Student: The target is the DUF4911 domain-containing protein from Thermanaerosceptrum fracticalcis.

Target sequence: MRLSAYHGKNTLSTIRPENREEALVKIKTKPEHINFIIKILETHSHLTIPVQLDPQEGYVGLHTPKDRLQELLIILENIPRPLEIINKINK

Starting antibody Fv: VH: QVQLQESGPGLVKPSQTLSLTCTVSGGSISDDDYLWSWIRQPPGKGLEWIGVISFEGSTFYSPSLKSRVSISWDTSKNQFSLKLSSVTPADTAVYYCARSGLIDDERVFDYWGQGTMVTVSS VL: QSALTQPPSVSGTPGQSVTISCAGANNENNEFDGVSWYQQLPGTAPKLMIYKDSNRPSGIPDRFSGSKSGNTASLTISGLQAEDEADYYCASRDGLLRTVFGTGTKLTVL

Predicted starting complex, target first:
Amino acid sequence: MRLSAYHGKNTLSTIRPENREEALVKIKTKPEHINFIIKILETHSHLTIPVQLDPQEGYVGLHTPKDRLQELLIILENIPRPLEIINKINK
Amino acid sequence: QVQLQESGPGLVKPSQTLSLTCTVSGGSISDDDYLWSWIRQPPGKGLEWIGVISFEGSTFYSPSLKSRVSISWDTSKNQFSLKLSSVTPADTAVYYCARSGLIDDERVFDYWGQGTMVTVSS
Amino acid sequence: QSALTQPPSVSGTPGQSVTISCAGANNENNEFDGVSWYQQLPGTAPKLMIYKDSNRPSGIPDRFSGSKSGNTASLTISGLQAEDEADYYCASRDGLLRTVFGTGTKLTVL
């Protein structure tokens, strides 16, 4: 399942009966690593859409469907830059 | 006030599966801020991290044990559990469950159970 | 998997200082790769003493101090007391959600 924007009643999908709940996963890294990490995550747009929250302090938000969180965590585990998961939900 | 308590058989025969449960009180196991780990210590030896389960049931294991270990939880009972298959006497240890939380963006083990001794012997 | 290397034992007399080393610690000054230290009194579960190389959680006396230089972290106990006799473990991250412990040091007082 990929992370995608759903725009309500304007969608032409007639056979997608289920909605996916989203989470916003907050991570922290060094500011100098943000561009590298975002570049990696952009190759996985089916899992997450990154947004910068406070780039001077190294905070990045990751929008992801809740049922894809395990896959996202595996990707984050393999990024060759230090990072920490700070908050796994809400905005 | 968070408390963790291990429970399970104290004696397991070789080749069987070791099964332990950690009961958490004073807090919710599904709280997104915390991770839940198993750690063991053979008699007279050091601490060995076994693995962790996160708030969505995601698990990560020590590479040396990964082929034999399974960690799961039952959030309705506020419990998480360890299964270690094909045990040998080398798996004899005190088994701890522990919570890890963030202090100043650093993950640390801030609450531990009392530990339970499991002996693997025929 | 590799453990952080600690001396198997150290000893000191009451009132003096002892230092326990932890080799193999990451030498980057990185908030996420900090070293923590745990005290394990005989027959008890470990207790957090130091995190982020040098910080003390609330309730830990300031005679326990930590530092890191290069690839080596250190725990220093000043004003040594008999009740400090315990096993001490350093710990560090070994991945995003993984932890590695040091080999452990037995501290003997007197």

Tutor: All structures and outcomes here are computed predictions about the interface, not measurements.

Student: Numbering each chain sequentially, with VH or VL marking binder residues, does VH Leu102 to Glu tend to improve or spoil binding?

Tutor: It is predicted to spoil it. In the starting design, our reference, this CDR-H3 leucine rests against the target's Ile86. Glutamate yields no reliable pose, perhaps because a charge suits that hydrophobic neighbor poorly.

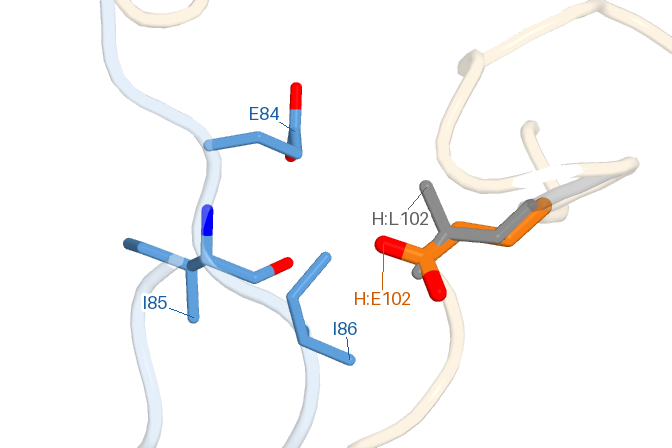
VH Leu102 to Glu near target Glu84, Ile85 and Ile86, with the old side chain gray, the new orange and the target blue. Dashes in these pictures mark polar contacts in a single prediction; a bond that most other predictions lack is treated as absent in the text.

Student: Would VH Leu35 to Asp with VH Leu102 to Ala compromise the binder's hold?

Tutor: Yes, the predicted hold weakens, and the pose is uncertain. VH Leu35, in CDR-H1, has no consistent target contact, while alanine shortens the side chain meeting Ile86. Either mutation could be responsible.

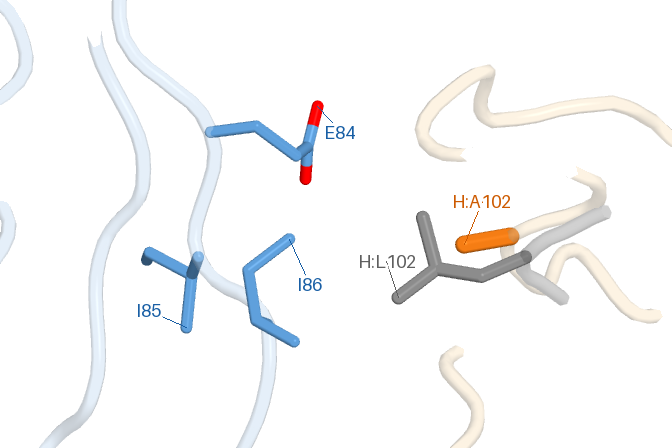
VH Leu102 to Ala near target Glu84, Ile85 and Ile86.

Student: Does VH Phe60 to Tyr compromise recognition?

Tutor: Yes, predicted recognition suffers. This CDR-H2 phenylalanine lies against the target's Leu73 and Ile74. Tyrosine gives no dependable pose, so its hydroxyl may be unwelcome on that greasy patch.

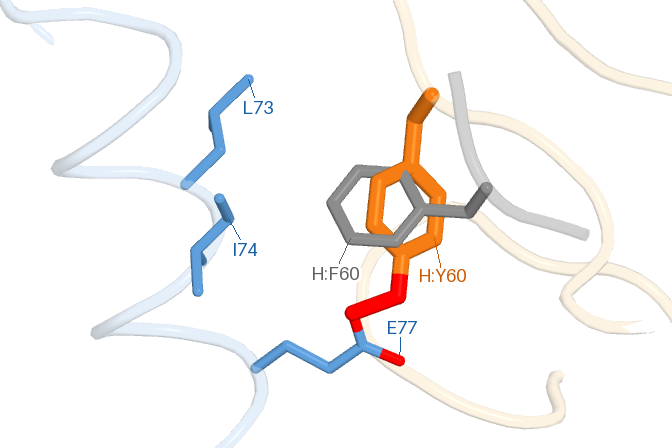
VH Phe60 to Tyr near target Leu73, Ile74 and Glu77.

Student: Does VL Gly95 to Lys help or harm binding?

Tutor: It is expected to harm it. The CDR-L3 glycine only grazes the target's Glu77. Despite the complementary charge, lysine leaves the pose unresolved; the loop may need glycine's small size or flexibility.

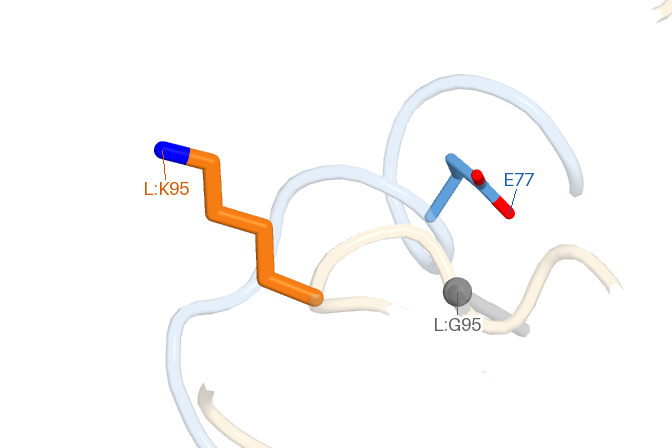
VL Gly95 to Lys near target Glu77.

Student: Would VL Leu97 to Phe loosen the hold?

Tutor: Unlikely; the modelled hold stays about the same. Leucine just brushes the target's Glu77, whereas phenylalanine meets Leu73 and hydrogen-bonds to Glu77 through its backbone. These added contacts bring no clear advantage, so the reference keeps leucine.

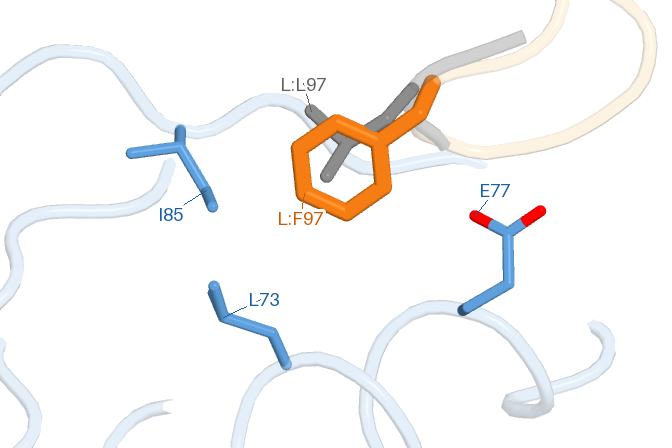
VL Leu97 to Phe near target Leu73, Glu77 and Ile85.

Student: Is recognition compromised by VL Leu96 to Asp?

Tutor: Yes, in the prediction. This CDR-L3 leucine nestles among the target's Leu76, Glu77, Leu83 and Ile85, with a backbone hydrogen bond to Glu77. Aspartate gives no credible pose, plausibly because it brings negative charge into a mostly hydrophobic site beside a glutamate.

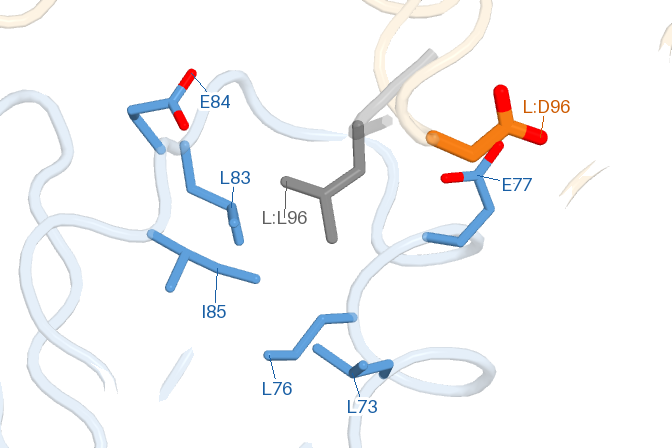
VL Leu96 to Asp near target Leu76, Glu77, Leu83 and Ile85.

Student: Does VH Leu35 to Met improve or spoil binding?

Tutor: It improves predicted binding, and this variant becomes the reference. Methionine, longer and more flexible, reaches the target's Ile85 where leucine makes no lasting contact. VH Asp32 and VH Glu56 also gain salt bridges to Lys88, and VH Asp33 hydrogen-bonds to Asn87, though VL Asn30 leaves Pro82.

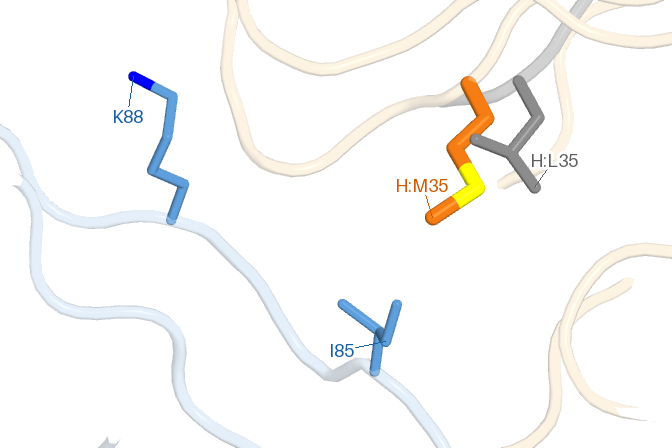
VH Leu35 to Met near target Ile85 and Lys88.

Student: On this reference, would VH Leu102 to Glu compromise the hold?

Tutor: Yes, the computed hold weakens. Leucine still covers the target's Ile86, and glutamate again has no reliable pose, suggesting that this spot prefers a nonpolar partner.

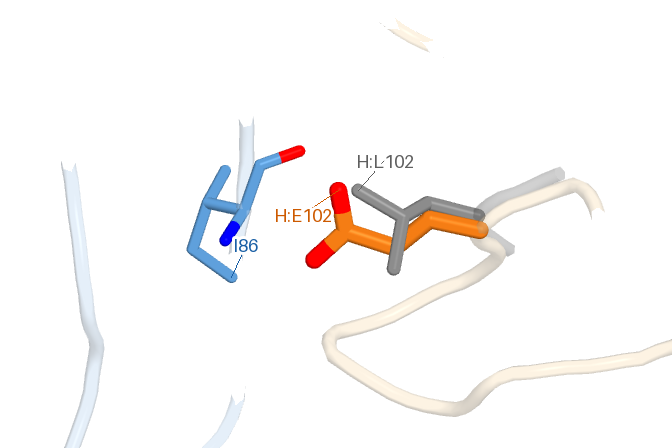
VH Leu102 to Glu near target Ile86.

Student: Does VH Asp32 to Ser with VH Asp105 to Tyr compromise recognition?

Tutor: Yes, modelled recognition declines, and the pose is doubtful. VH Asp32 pairs with the target's Lys88, while VH Asp105, in CDR-H3, pairs with Lys28 and hydrogen-bonds to Tyr59. Losing both salt bridges probably hurts, but this variant cannot separate the two mutations.

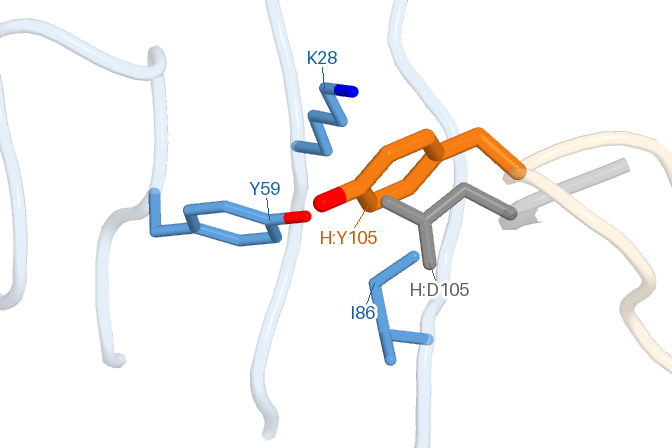
VH Asp105 to Tyr near target Lys28, Tyr59 and Ile86.

Student: Is VH Ser54 to Leu likely to improve or spoil binding?

Tutor: Predicted binding improves greatly, making this the reference. The CDR-H2 serine has no stable contact, but leucine meets Leu73 on the target's helix, as VH Phe55 now does too. Burying that hydrophobic surface probably explains the gain. VL Arg93 also hydrogen-bonds to the Leu83 backbone, while VH Phe60 loses contact with Glu77.

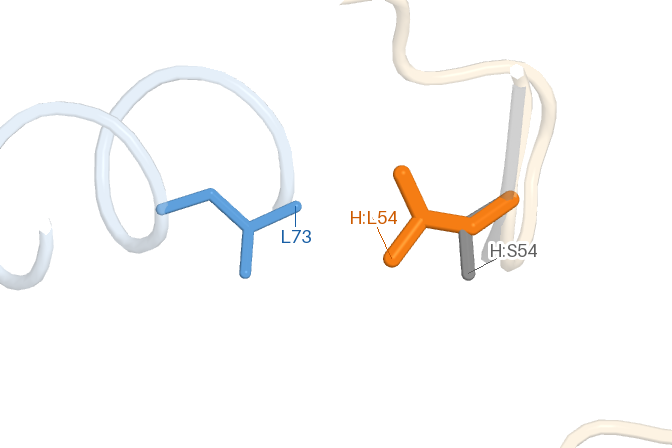
VH Ser54 to Leu near target Leu73.

Student: Would VL Asp94 to Leu with VL Leu96 to Pro weaken the hold?

Tutor: Unlikely; the predicted hold tightens, and both mutations join the reference. VL position 94 only skims the target's Glu77 either way. Proline keeps leucine's contacts with Leu76, Glu77, Leu83 and Ile85, but loses Glu84 and the backbone hydrogen bond to Glu77. VH Phe55 gains Val25, and VH Phe60 moves from Leu73 and Ile74 to Glu77. A stiffer loop or less negative charge near Glu77 might help, but neither mutation can be credited alone.

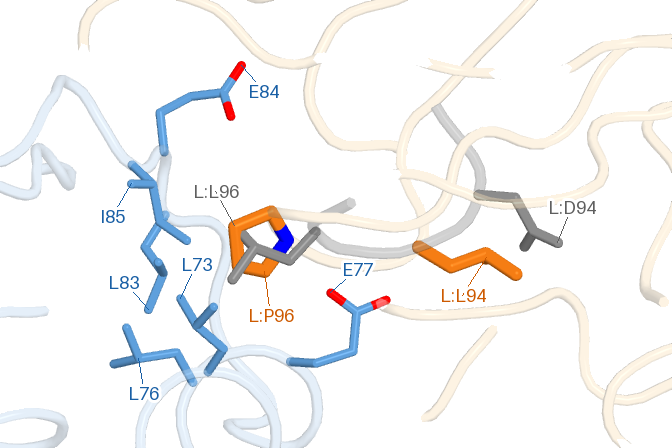
VL Leu96 to Pro and VL Asp94 to Leu near target Leu76, Glu77, Leu83 and Ile85.

Student: Does VL Asn29 to Tyr compromise recognition?

Tutor: No, computed recognition is essentially unaffected, and the reference stands. The CDR-L1 asparagine lightly touches the target's loop from Pro80 to Pro82. Tyrosine lies against Pro82 and hydrogen-bonds to the Leu83 backbone; the contacts don't explain why that brings no gain.

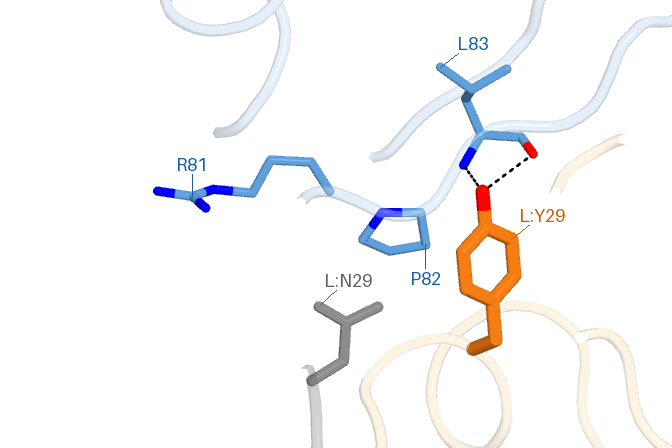
VL Asn29 to Tyr near target Arg81, Pro82 and Leu83.

Student: Does VH Arg107 to Ser tend to help or spoil binding?

Tutor: It is predicted to spoil it badly. This CDR-H3 arginine lies along a target strand, hydrogen-bonding to Glu84 and the backbones of Ile85 and Ile86. Serine, probably too short, makes no steady contact, and the salt bridge from VH Asp105 to Lys28 also disappears.

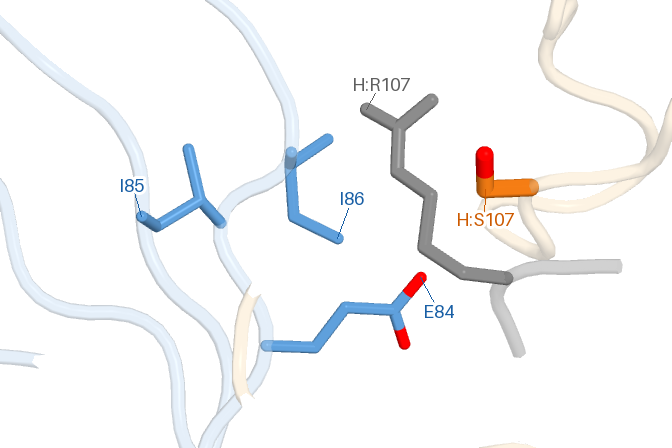
VH Arg107 to Ser near target Glu84, Ile85 and Ile86.

Student: Would VH Asp105 to Thr compromise the hold?

Tutor: Yes, the expected hold weakens sharply. Aspartate forms a salt bridge with the target's Lys28, hydrogen-bonds to Tyr59 and touches Ile86. Neutral threonine keeps none of this, suggesting that the carboxylate is an anchor.

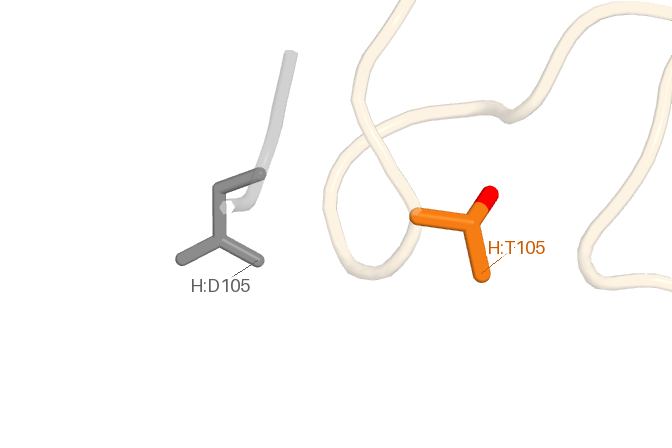
VH Asp105 to Thr, with no target residue close enough to be drawn.

Student: Does VH Leu54 to Ile compromise recognition?

Tutor: No, predicted recognition hardly changes, and leucine stays. Both side chains contact the target's Leu73. Despite some reshuffling elsewhere, hydrophobic bulk seems to matter more here than branching.

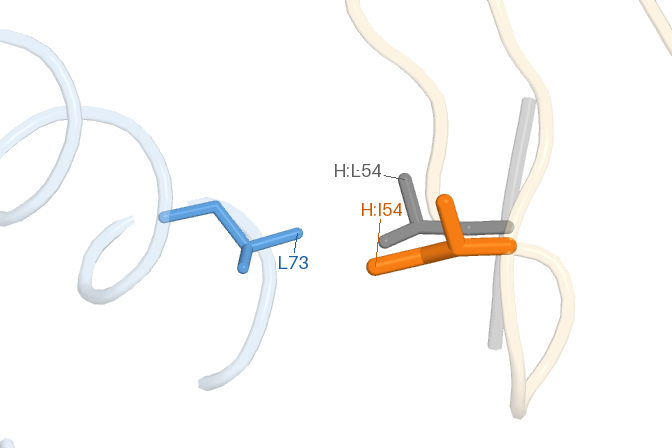
VH Leu54 to Ile near target Leu73.

Student: Which design is best overall?

Tutor: The one combining VH Leu35 to Met, VH Ser54 to Leu, VL Asp94 to Leu and VL Leu96 to Pro. It is predicted to bind far better than the start, with a confidently modelled interface.

Final sequence: VH: QVQLQESGPGLVKPSQTLSLTCTVSGGSISDDDYMWSWIRQPPGKGLEWIGVILFEGSTFYSPSLKSRVSISWDTSKNQFSLKLSSVTPADTAVYYCARSGLIDDERVFDYWGQGTMVTVSS VL: QSALTQPPSVSGTPGQSVTISCAGANNENNEFDGVSWYQQLPGTAPKLMIYKDSNRPSGIPDRFSGSKSGNTASLTISGLQAEDEADYYCASRLGPLRTVFGTGTKLTVL

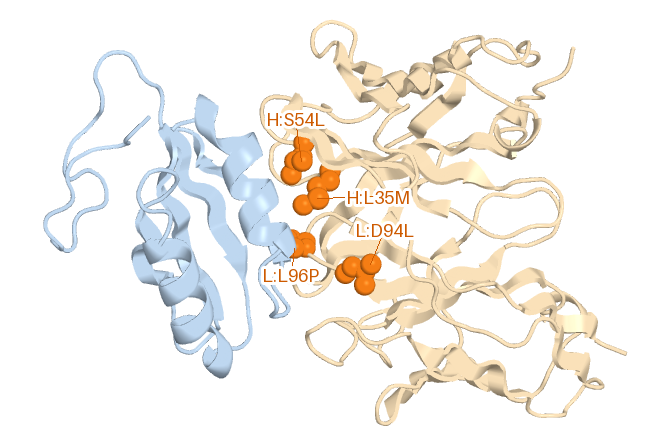
The final complex, with the target pale blue, the binder pale orange and the mutated side chains as orange spheres.

Student: What does this target want from a binder?

Tutor: The predictions favor nonpolar side chains over its hydrophobic surface: leucine or isoleucine at VH 54 against Leu73, VH Met35 against Ile85, and VH Leu102 against Ile86. VL Pro96, assessed only alongside VL Leu94, fits among Leu76, Leu83 and Ile85.

They also favor specific polar partners, above all VH Asp105 for Lys28 and Tyr59, and VH Arg107 along the strand from Glu84 to Ile86. VH Asp32 and VH Glu56 add salt bridges to Lys88, though neither is assessed alone.

They disfavor acidic residues at VH 102 or VL 96, tyrosine at VH 60, lysine at VL 95, and small neutral replacements at VH 105 or VH 107. Extra aromatic contacts at VL 29 or VL 97 offer no clear predicted benefit.